Edits to a minibinder against a Colossusvirus AP2/ERF domain-containing protein

The target was an AP2/ERF domain-containing protein from Colossusvirus. Its site was mostly helical, a stretch of hydrophobic side chains with charged residues around it.

Target sequence: MTFDAYRVRIAIWNNQNSDFEIAYEMVTADNRWAKRPFSLSSRTGKGKQYVSRYATFEAACAGAERYRKALPKPPRAAKPTLQERAKALREARTLVRDLAREAQTASGARWEALRGYPNGPGLIEEAENAVKQRDREFMESLLEVTGFGRTDLREMIKG

Starting binder sequence: SELKEDALDVLVRMAKAFAKEKKKSVKELKSEGKTKEEIKAILLSSPPDVWKKYAADVLRWLEDND

This is the structural model for those sequences.
Amino acid sequence: MTFDAYRVRIAIWNNQNSDFEIAYEMVTADNRWAKRPFSLSSRTGKGKQYVSRYATFEAACAGAERYRKALPKPPRAAKPTLQERAKALREARTLVRDLAREAQTASGARWEALRGYPNGPGLIEEAENAVKQRDREFMESLLEVTGFGRTDLREMIKG
Amino acid sequence: SELKEDALDVLVRMAKAFAKEKKKSVKELKSEGKTKEEIKAILLSSPPDVWKKYAADVLRWLEDND
Repeated sequence: MTFDAYRVRIAIWNNQNSDFEIAYEMVTADNRWAKRPFSLSSRTGKGKQYVSRYATFEAACAGAERYRKALPKPPRAAKPTLQERAKALREARTLVRDLAREAQTASGARWEALRGYPNGPGLIEEAENAVKQRDREFMESLLEVTGFGRTDLREMIKG
Repeated sequence: SELKEDALDVLVRMAKAFAKEKKKSVKELKSEGKTKEEIKAILLSSPPDVWKKYAADVLRWLEDND
């Protein structure tokens, strides 16, 4: 495999594995790394940290996987708050309104993109689907915040 | 640019007030020795009117968007 083919593979892999960086450094000032030209670095919230060097690209990829397995499991991203979901729903609704307004005066390629001509879906339909998803998420958060589900709320008003 | 509070902001504010008041009531009932099941039954059988209004608004919203 040529040097240019490795460069492309490394770029694709680094894009798909943003928690790491593999670099190819075949020639160095002191030639120390000629036998292991592939470096692996870990990306943390505080920056890039060197992990090791490898003789082949495949070995560097395997090293990244071993490093992932040795790390403590990262905490899951925090669930959006009720307020954040309300904001997201409002923003999604605003986008639908803005796109619908634009479609009243749009023409040519822009009109086709908004309406999804000829093979759909267009930007308006995609935005409408996003509103439906944000609405479901917001309602889920509403029920979770109070700890009462639909059945509980129905019982409450029956009285 | 509406000056009046929209329905989402109202629902968020009511849900947060509901949750805060519920936490206070749960804490008090636990201190009386009630179980989680007993506390839920008490809260559902005798909810404040403001909770009933919230429940009605949320249920109507859920039915309209289902």

The 66-residue binder laid its first helix along target Leu82, Leu89, Phe138, Leu142 and Thr146. Its second helix met Phe148, in a target loop, and its third covered target Met139, Leu153 and Met156. Salt bridges joined binder Asp9, Lys40 and Asp66 to target Arg90, Asp152 and Arg150, respectively.

All structures and outcomes here were computed, not measured. Each trial edited the baseline, meaning the best design up to that point.

Trial 1 put methionine in place of Asp9 in the first helix, with tryptophan in place of Ala55 and glycine in place of Ala56 in the third. The variant was predicted to bind far more loosely. It could not be placed reliably on the target. Losing the salt bridge to target Arg90, crowding target Leu153 or loosening the helix with glycine could each have contributed.

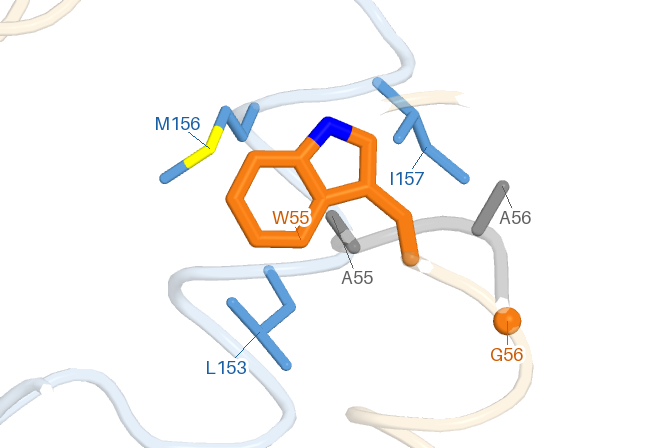
Tryptophan in place of Ala55 and glycine in place of Ala56, overlaid on the baseline pose near target Leu153, Met156 and Ile157, with old side chains gray, new ones orange and target residues blue. Each close-up shows one of several predicted models, with close polar atoms joined by dashes; the text goes by what most predictions agree on, which may be fewer bonds.

Trial 2 put valine in place of Ala19 in the first helix, and the modelled interaction suffered badly. Both residues rested against target Val145, so the contacts did not explain the loss. A branched side chain may have fitted this helical position poorly.

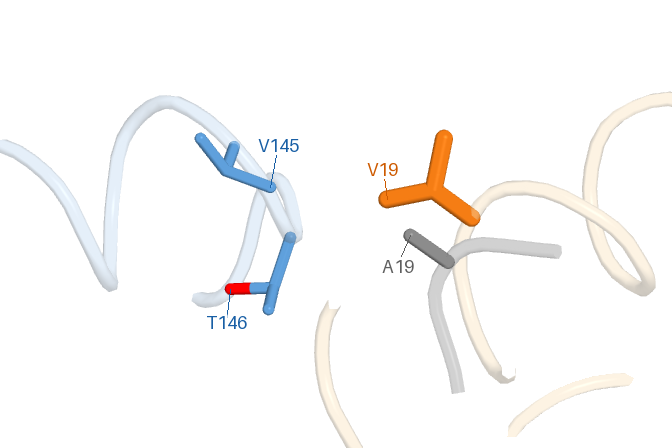
Valine in place of Ala19, beside target Val145 and Thr146.

Trial 3 put glutamine in place of Leu43, tryptophan in place of Leu59 and arginine in place of the terminal Asp66. Predicted affinity worsened sharply, and no dependable complex emerged. The leucines had covered target Phe148 and Leu153, respectively, and the aspartate had paired with target Arg150. Added polarity, bulk and charge repulsion were all plausible causes.

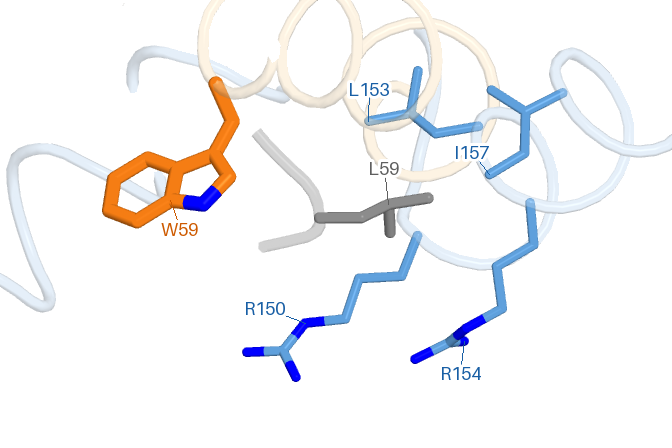
Tryptophan in place of Leu59, overlaid on the baseline pose near target Arg150, Leu153, Arg154 and Ile157.

Trial 4 put proline in place of Leu44, glutamate in place of Lys52 and isoleucine in place of Leu59. Computed affinity declined steeply from the baseline, and the binder's position became uncertain. Proline could have distorted the second helix where it met target Phe148 and Met156, but its effect could not be separated from those of the third-helix edits.

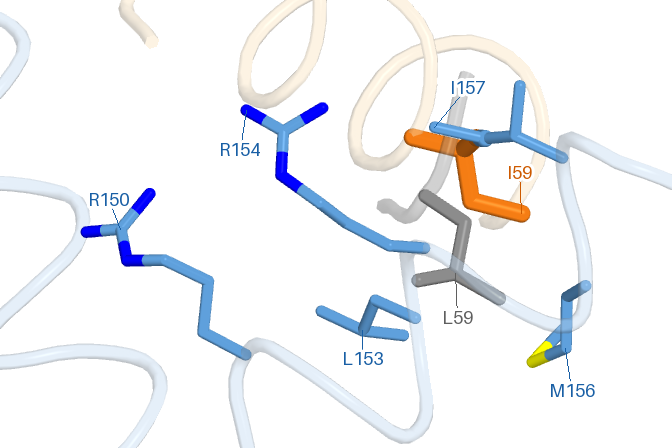
Isoleucine in place of Leu59, near target Leu153, Arg154 and Ile157.

With leucine in place of Lys22 in trial 5, the target was expected to be bound far worse than by the baseline. This first-helix lysine had lain against target Phe148 and donated a hydrogen bond to the backbone of target Thr146. Leucine touched both residues but could not make the bond, suggesting that packing alone was not enough.

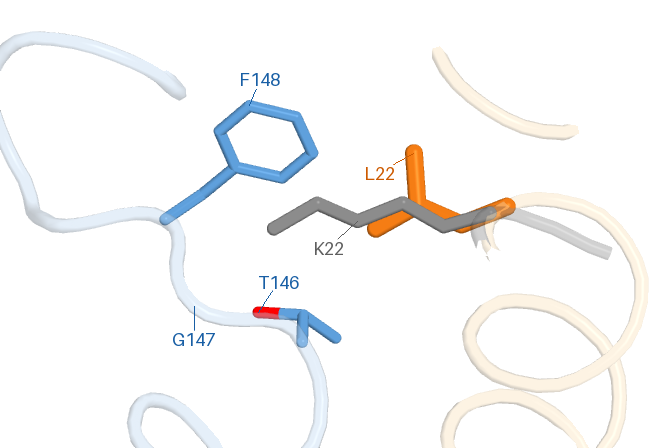
Leucine in place of Lys22, beside target Thr146, Gly147 and Phe148.

Trial 6 put alanine in place of Val12 in the first helix, and predicted binding was much looser. Valine had spanned target Leu82 and Phe138, whereas alanine reached only Leu82. The smaller side chain probably left a hydrophobic space underfilled.

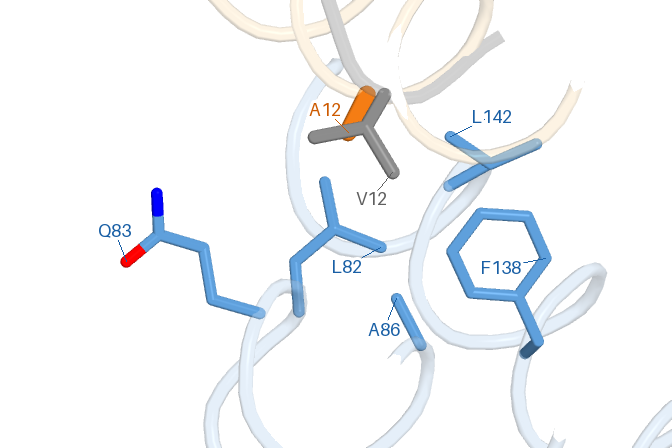
Alanine in place of Val12, near target Leu82, Gln83 and Phe138.

In trial 7, with valine in place of Lys22, the modelled interaction suffered. Valine stayed against target Phe148 but offered no side-chain donor for the Thr146 backbone, a likely cause. Contacts also shifted farther away, where binder Trp61 lost its hydrogen bond to target Asp135.

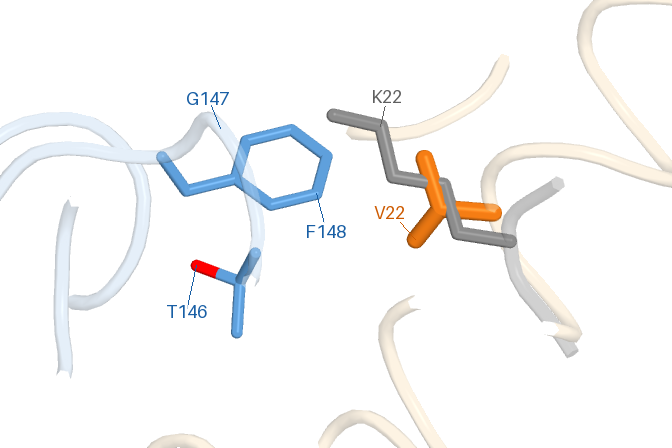
Valine in place of Lys22, beside target Thr146, Gly147 and Phe148.

Trial 8 put arginine in place of Tyr54, isoleucine in place of Ala55 and alanine in place of Leu59, all in the third helix. Predicted affinity worsened greatly. The tyrosine had met target Thr146, and the other two had met target Leu153. With no trustworthy model of the new complex, the effects of added charge and altered shape remained unresolved.

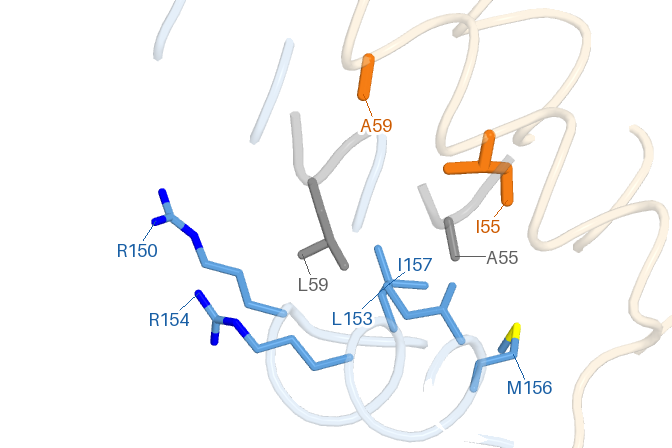
Isoleucine in place of Ala55 and alanine in place of Leu59, overlaid on the baseline pose near target Leu153, Arg154, Met156 and Ile157.

Trial 9, glutamate in place of Leu44, brought a large decline in computed affinity and left the binder without a well-defined position. The leucine had sat among target Phe148, Asp152, Glu155 and Met156. A carboxylate there would probably be repelled by the acidic residues and poorly solvated against the hydrophobic ones.

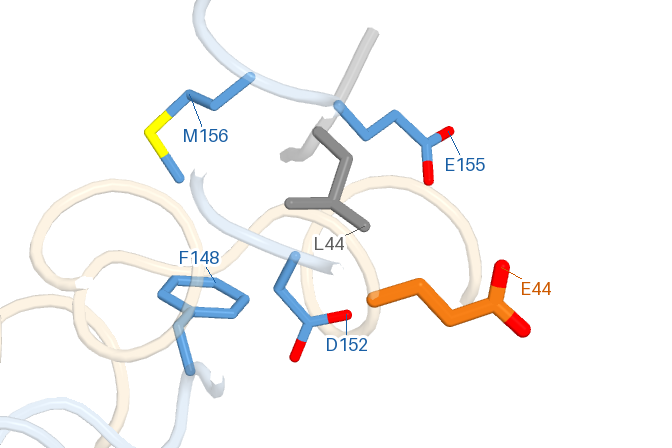
Glutamate in place of Leu44, overlaid on the baseline pose near target Phe148, Asp152, Glu155 and Met156.

With alanine in place of Leu59 in trial 10, the target was expected to be bound less well. Leucine had leaned on target Leu153 and Arg154, while alanine met Ile157 instead. The bond from binder Trp61 to target Asp135 also went, so removing bulk may have changed how the third helix was seated.

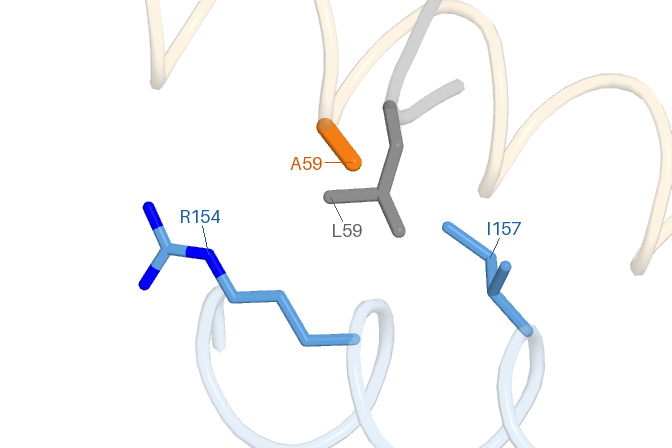
Alanine in place of Leu59, near target Arg154 and Ile157, with the baseline binder overlaid on the new pose.

Trial 11 put glutamate in place of Lys22, and the variant was predicted to bind far more loosely. Contact with target Phe148 survived, but the hydrogen bond to Thr146 did not. Leucine, valine and glutamate had all given up that bond and all fallen short, which pointed to the lysine's amino group.

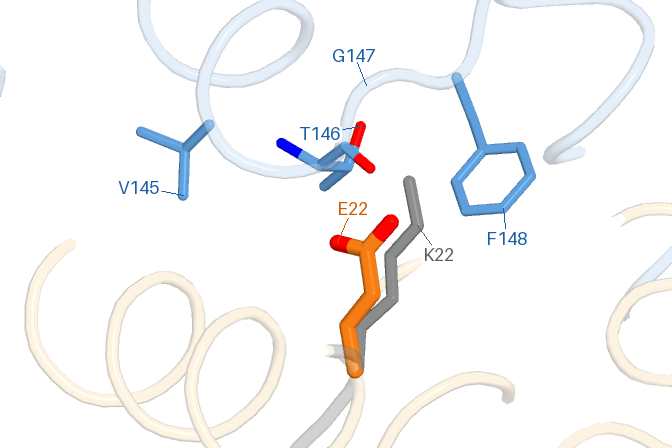
Glutamate in place of Lys22, beside target Val145, Thr146, Gly147 and Phe148.

Trial 12 put tryptophan in place of Pro47, in the loop between the second and third helices. The modelled interaction suffered heavily. Tryptophan kept the proline's contact with target Met156 and added Phe148, but binder Phe18 came off Met156 and binder Lys22 came off Phe148. The large ring seemed to displace its own neighbours.

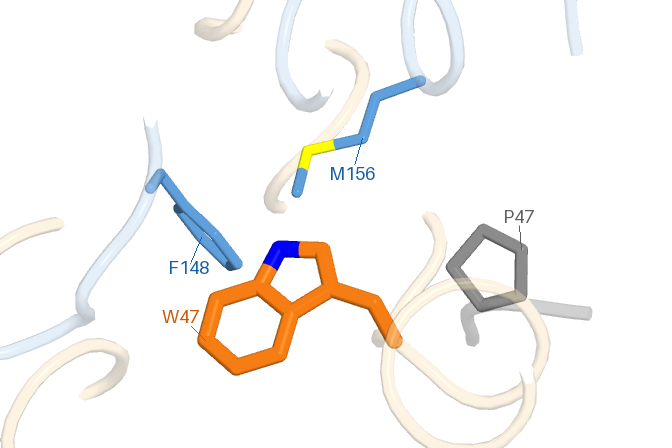
Tryptophan in place of Pro47, near target Phe148 and Met156, with the baseline binder overlaid on the new pose.

Trial 13 put glutamate in place of Asp9, valine in place of Leu44 and tyrosine in place of Trp61. Predicted affinity improved, and all three edits entered the baseline. In the third helix, tyrosine kept the tryptophan's bond to target Asp135 and contact with Met139, while adding a hydrogen bond to Arg93 and packing against Phe138. Its hydroxyl can both donate and accept, which suits an aspartate and arginine pair.

Meanwhile, binder Glu9 made no lasting contact, giving up the bridge to target Arg90, and binder Val44 kept target Phe148, Asp152 and Glu155 but lost Met156. Binder Ala55 and Ala56 both settled against target Ile157. The tyrosine was an appealing explanation, though this trial did not isolate it.

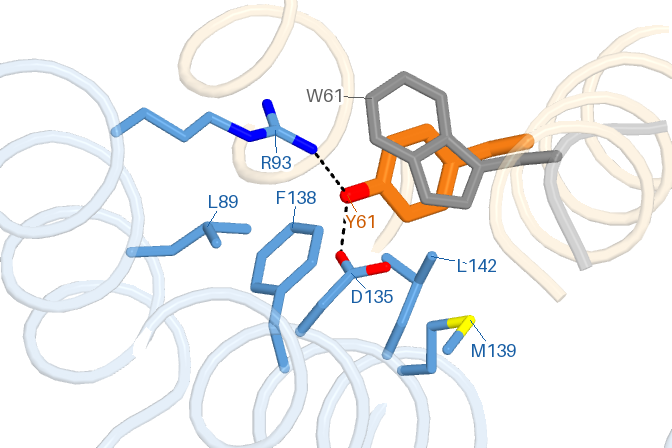
Tyrosine in place of Trp61, near target Arg93, Asp135, Phe138 and Met139.

Trial 14, methionine in place of Trp51 in the third helix, gave an improvement in computed affinity and was carried forward. The baseline's tryptophan had rested on target Phe148, whereas methionine only grazed Phe148 and Met156. Elsewhere, binder Glu9 paired with target Arg90, binder Leu11 regained Leu142 and binder Lys52 reached Ile157, although some other packing was lost. The benefit may have been indirect, with a slimmer, flexible side chain letting the helices settle.

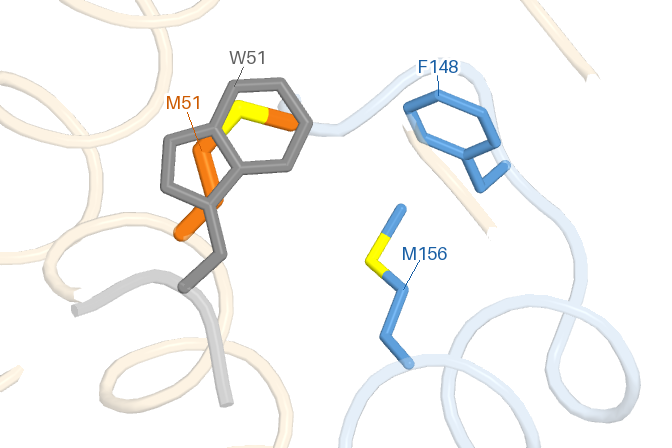
Methionine in place of Trp51, near target Phe148 and Met156.

Trial 15 put tyrosine in place of Lys22 and phenylalanine in place of both Tyr54 and Tyr61. The target was expected to be bound far worse than by the baseline. Much of the packing remained, but each position lost hydrogen bonding: 22 to the backbone of target Thr146, 54 to that of target Leu142, and 61 to target Arg93 and Asp135. Those losses probably mattered, in unknown shares.

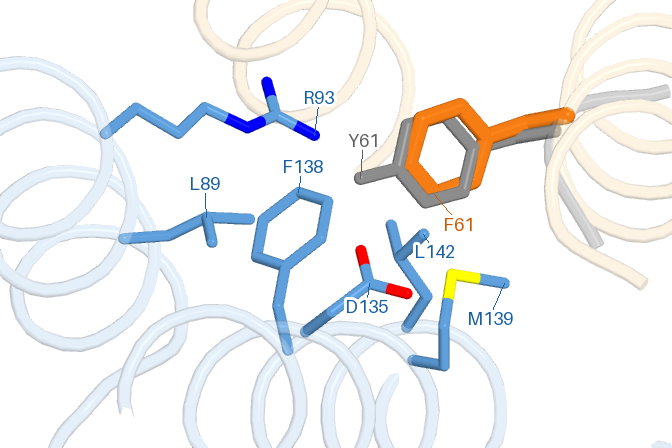
Phenylalanine in place of Tyr61, near target Arg93, Asp135, Phe138 and Met139.

Trial 16 put phenylalanine in place of Tyr54 on its own, and predicted binding was looser. The ring still met target Thr146 but no longer bonded to or lay against Leu142, and binder Leu11 and Val58 lost Leu142 too. The hydroxyl appeared to hold the surrounding hydrophobic contacts in register.

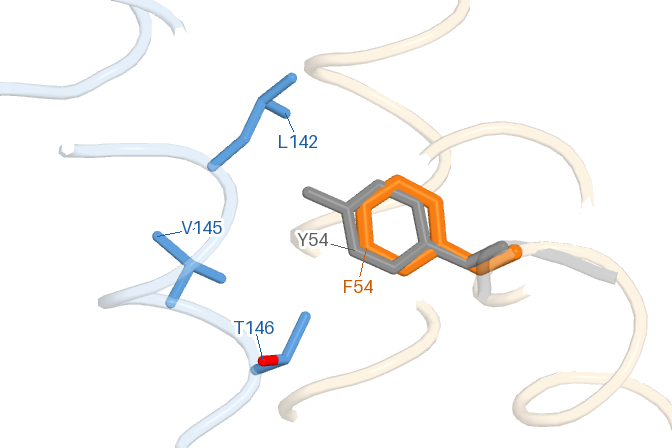
Phenylalanine in place of Tyr54, beside target Leu142, Val145 and Thr146.

In trial 17, with glutamate in place of Lys52, the modelled interaction suffered severely. Lysine had lain along target Ile157, while glutamate only brushed it and Met156. Binder Tyr54 also lost its backbone bond to target Leu142, and binder Leu62 left target Leu143. Reversing the charge may have shifted the third helix.

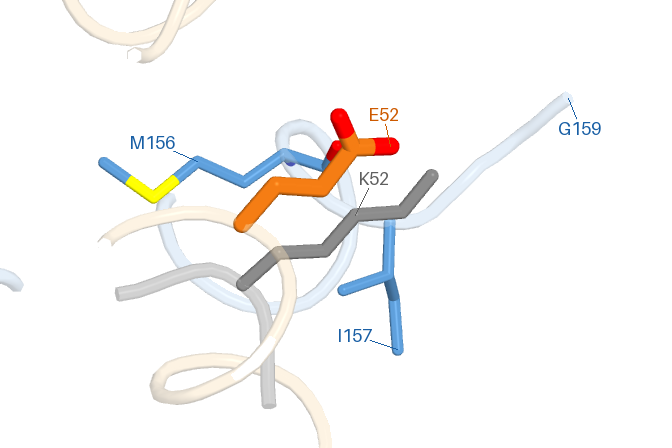
Glutamate in place of Lys52, near target Met156, Ile157 and Gly159.

Trial 18 put tryptophan back in place of Tyr61, and predicted affinity worsened. Tryptophan retained target Met139 but lost the bonds to Arg93 and Asp135 and the contacts with Phe138 and Leu142. This single reversal supported a contribution from the tyrosine itself, at least in this baseline.

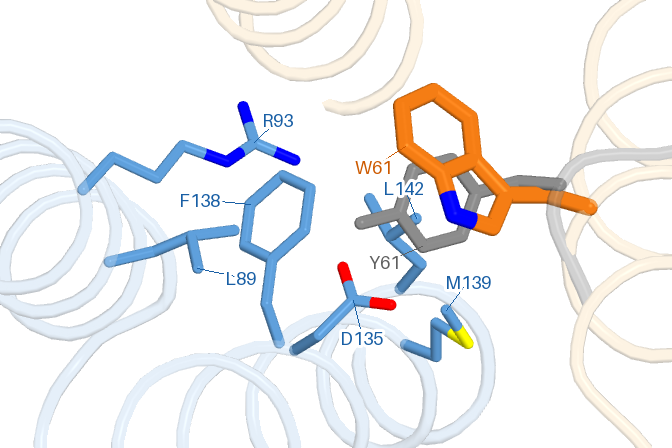
Tryptophan in place of Tyr61, near target Arg93, Asp135, Phe138, Met139 and Leu142.

The best design was that of trial 14, predicted to bind far better than the start, with a confidently modelled interface. It carried glutamate in place of Asp9, valine in place of Leu44, methionine in place of Trp51 and tyrosine in place of Trp61.

Final binder sequence: SELKEDALEVLVRMAKAFAKEKKKSVKELKSEGKTKEEIKAILVSSPPDVMKKYAADVLRYLEDND

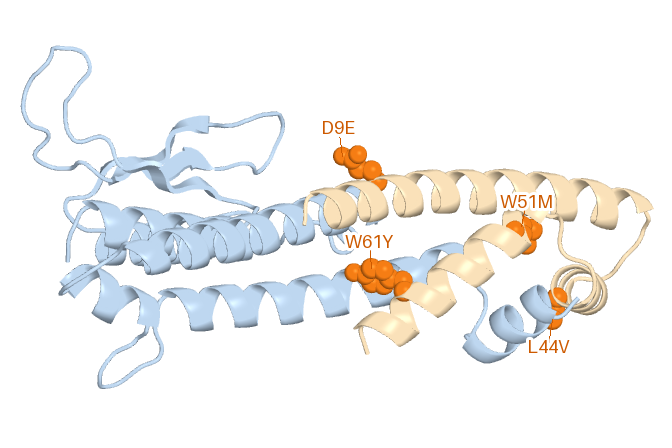
The whole final complex, with the target pale blue, the binder pale orange and the side chains that differ from the start as orange spheres.

For this target, the predictions favored hydrophobic packing secured by specific hydrogen bonds. The bonds came from binder Lys22 to the target's Thr146 backbone, Tyr54 to its Leu142 backbone, and Tyr61 to its Arg93 and Asp135. For packing, they favored valine at binder position 12 and leucine at 59 over alanine, an aliphatic residue at 44, and lysine at 52 beside target Ile157. Binder Leu8, Leu11, Phe18, Leu43, Val58 and Leu62 filled out the hydrophobic face, and Glu9, Lys40 and Asp66 made salt bridges, though none was tested alone.

More bulk was not always better, since alanine at binder position 19, proline at 47 and methionine at 51 were each preferred to the larger residue compared with them. The changes to avoid, by these predictions, were enlarging those positions, trimming 12 or 59, placing an acid at 22, 44 or 52, and removing the hydrogen-bonding groups of Lys22 and the two interface tyrosines.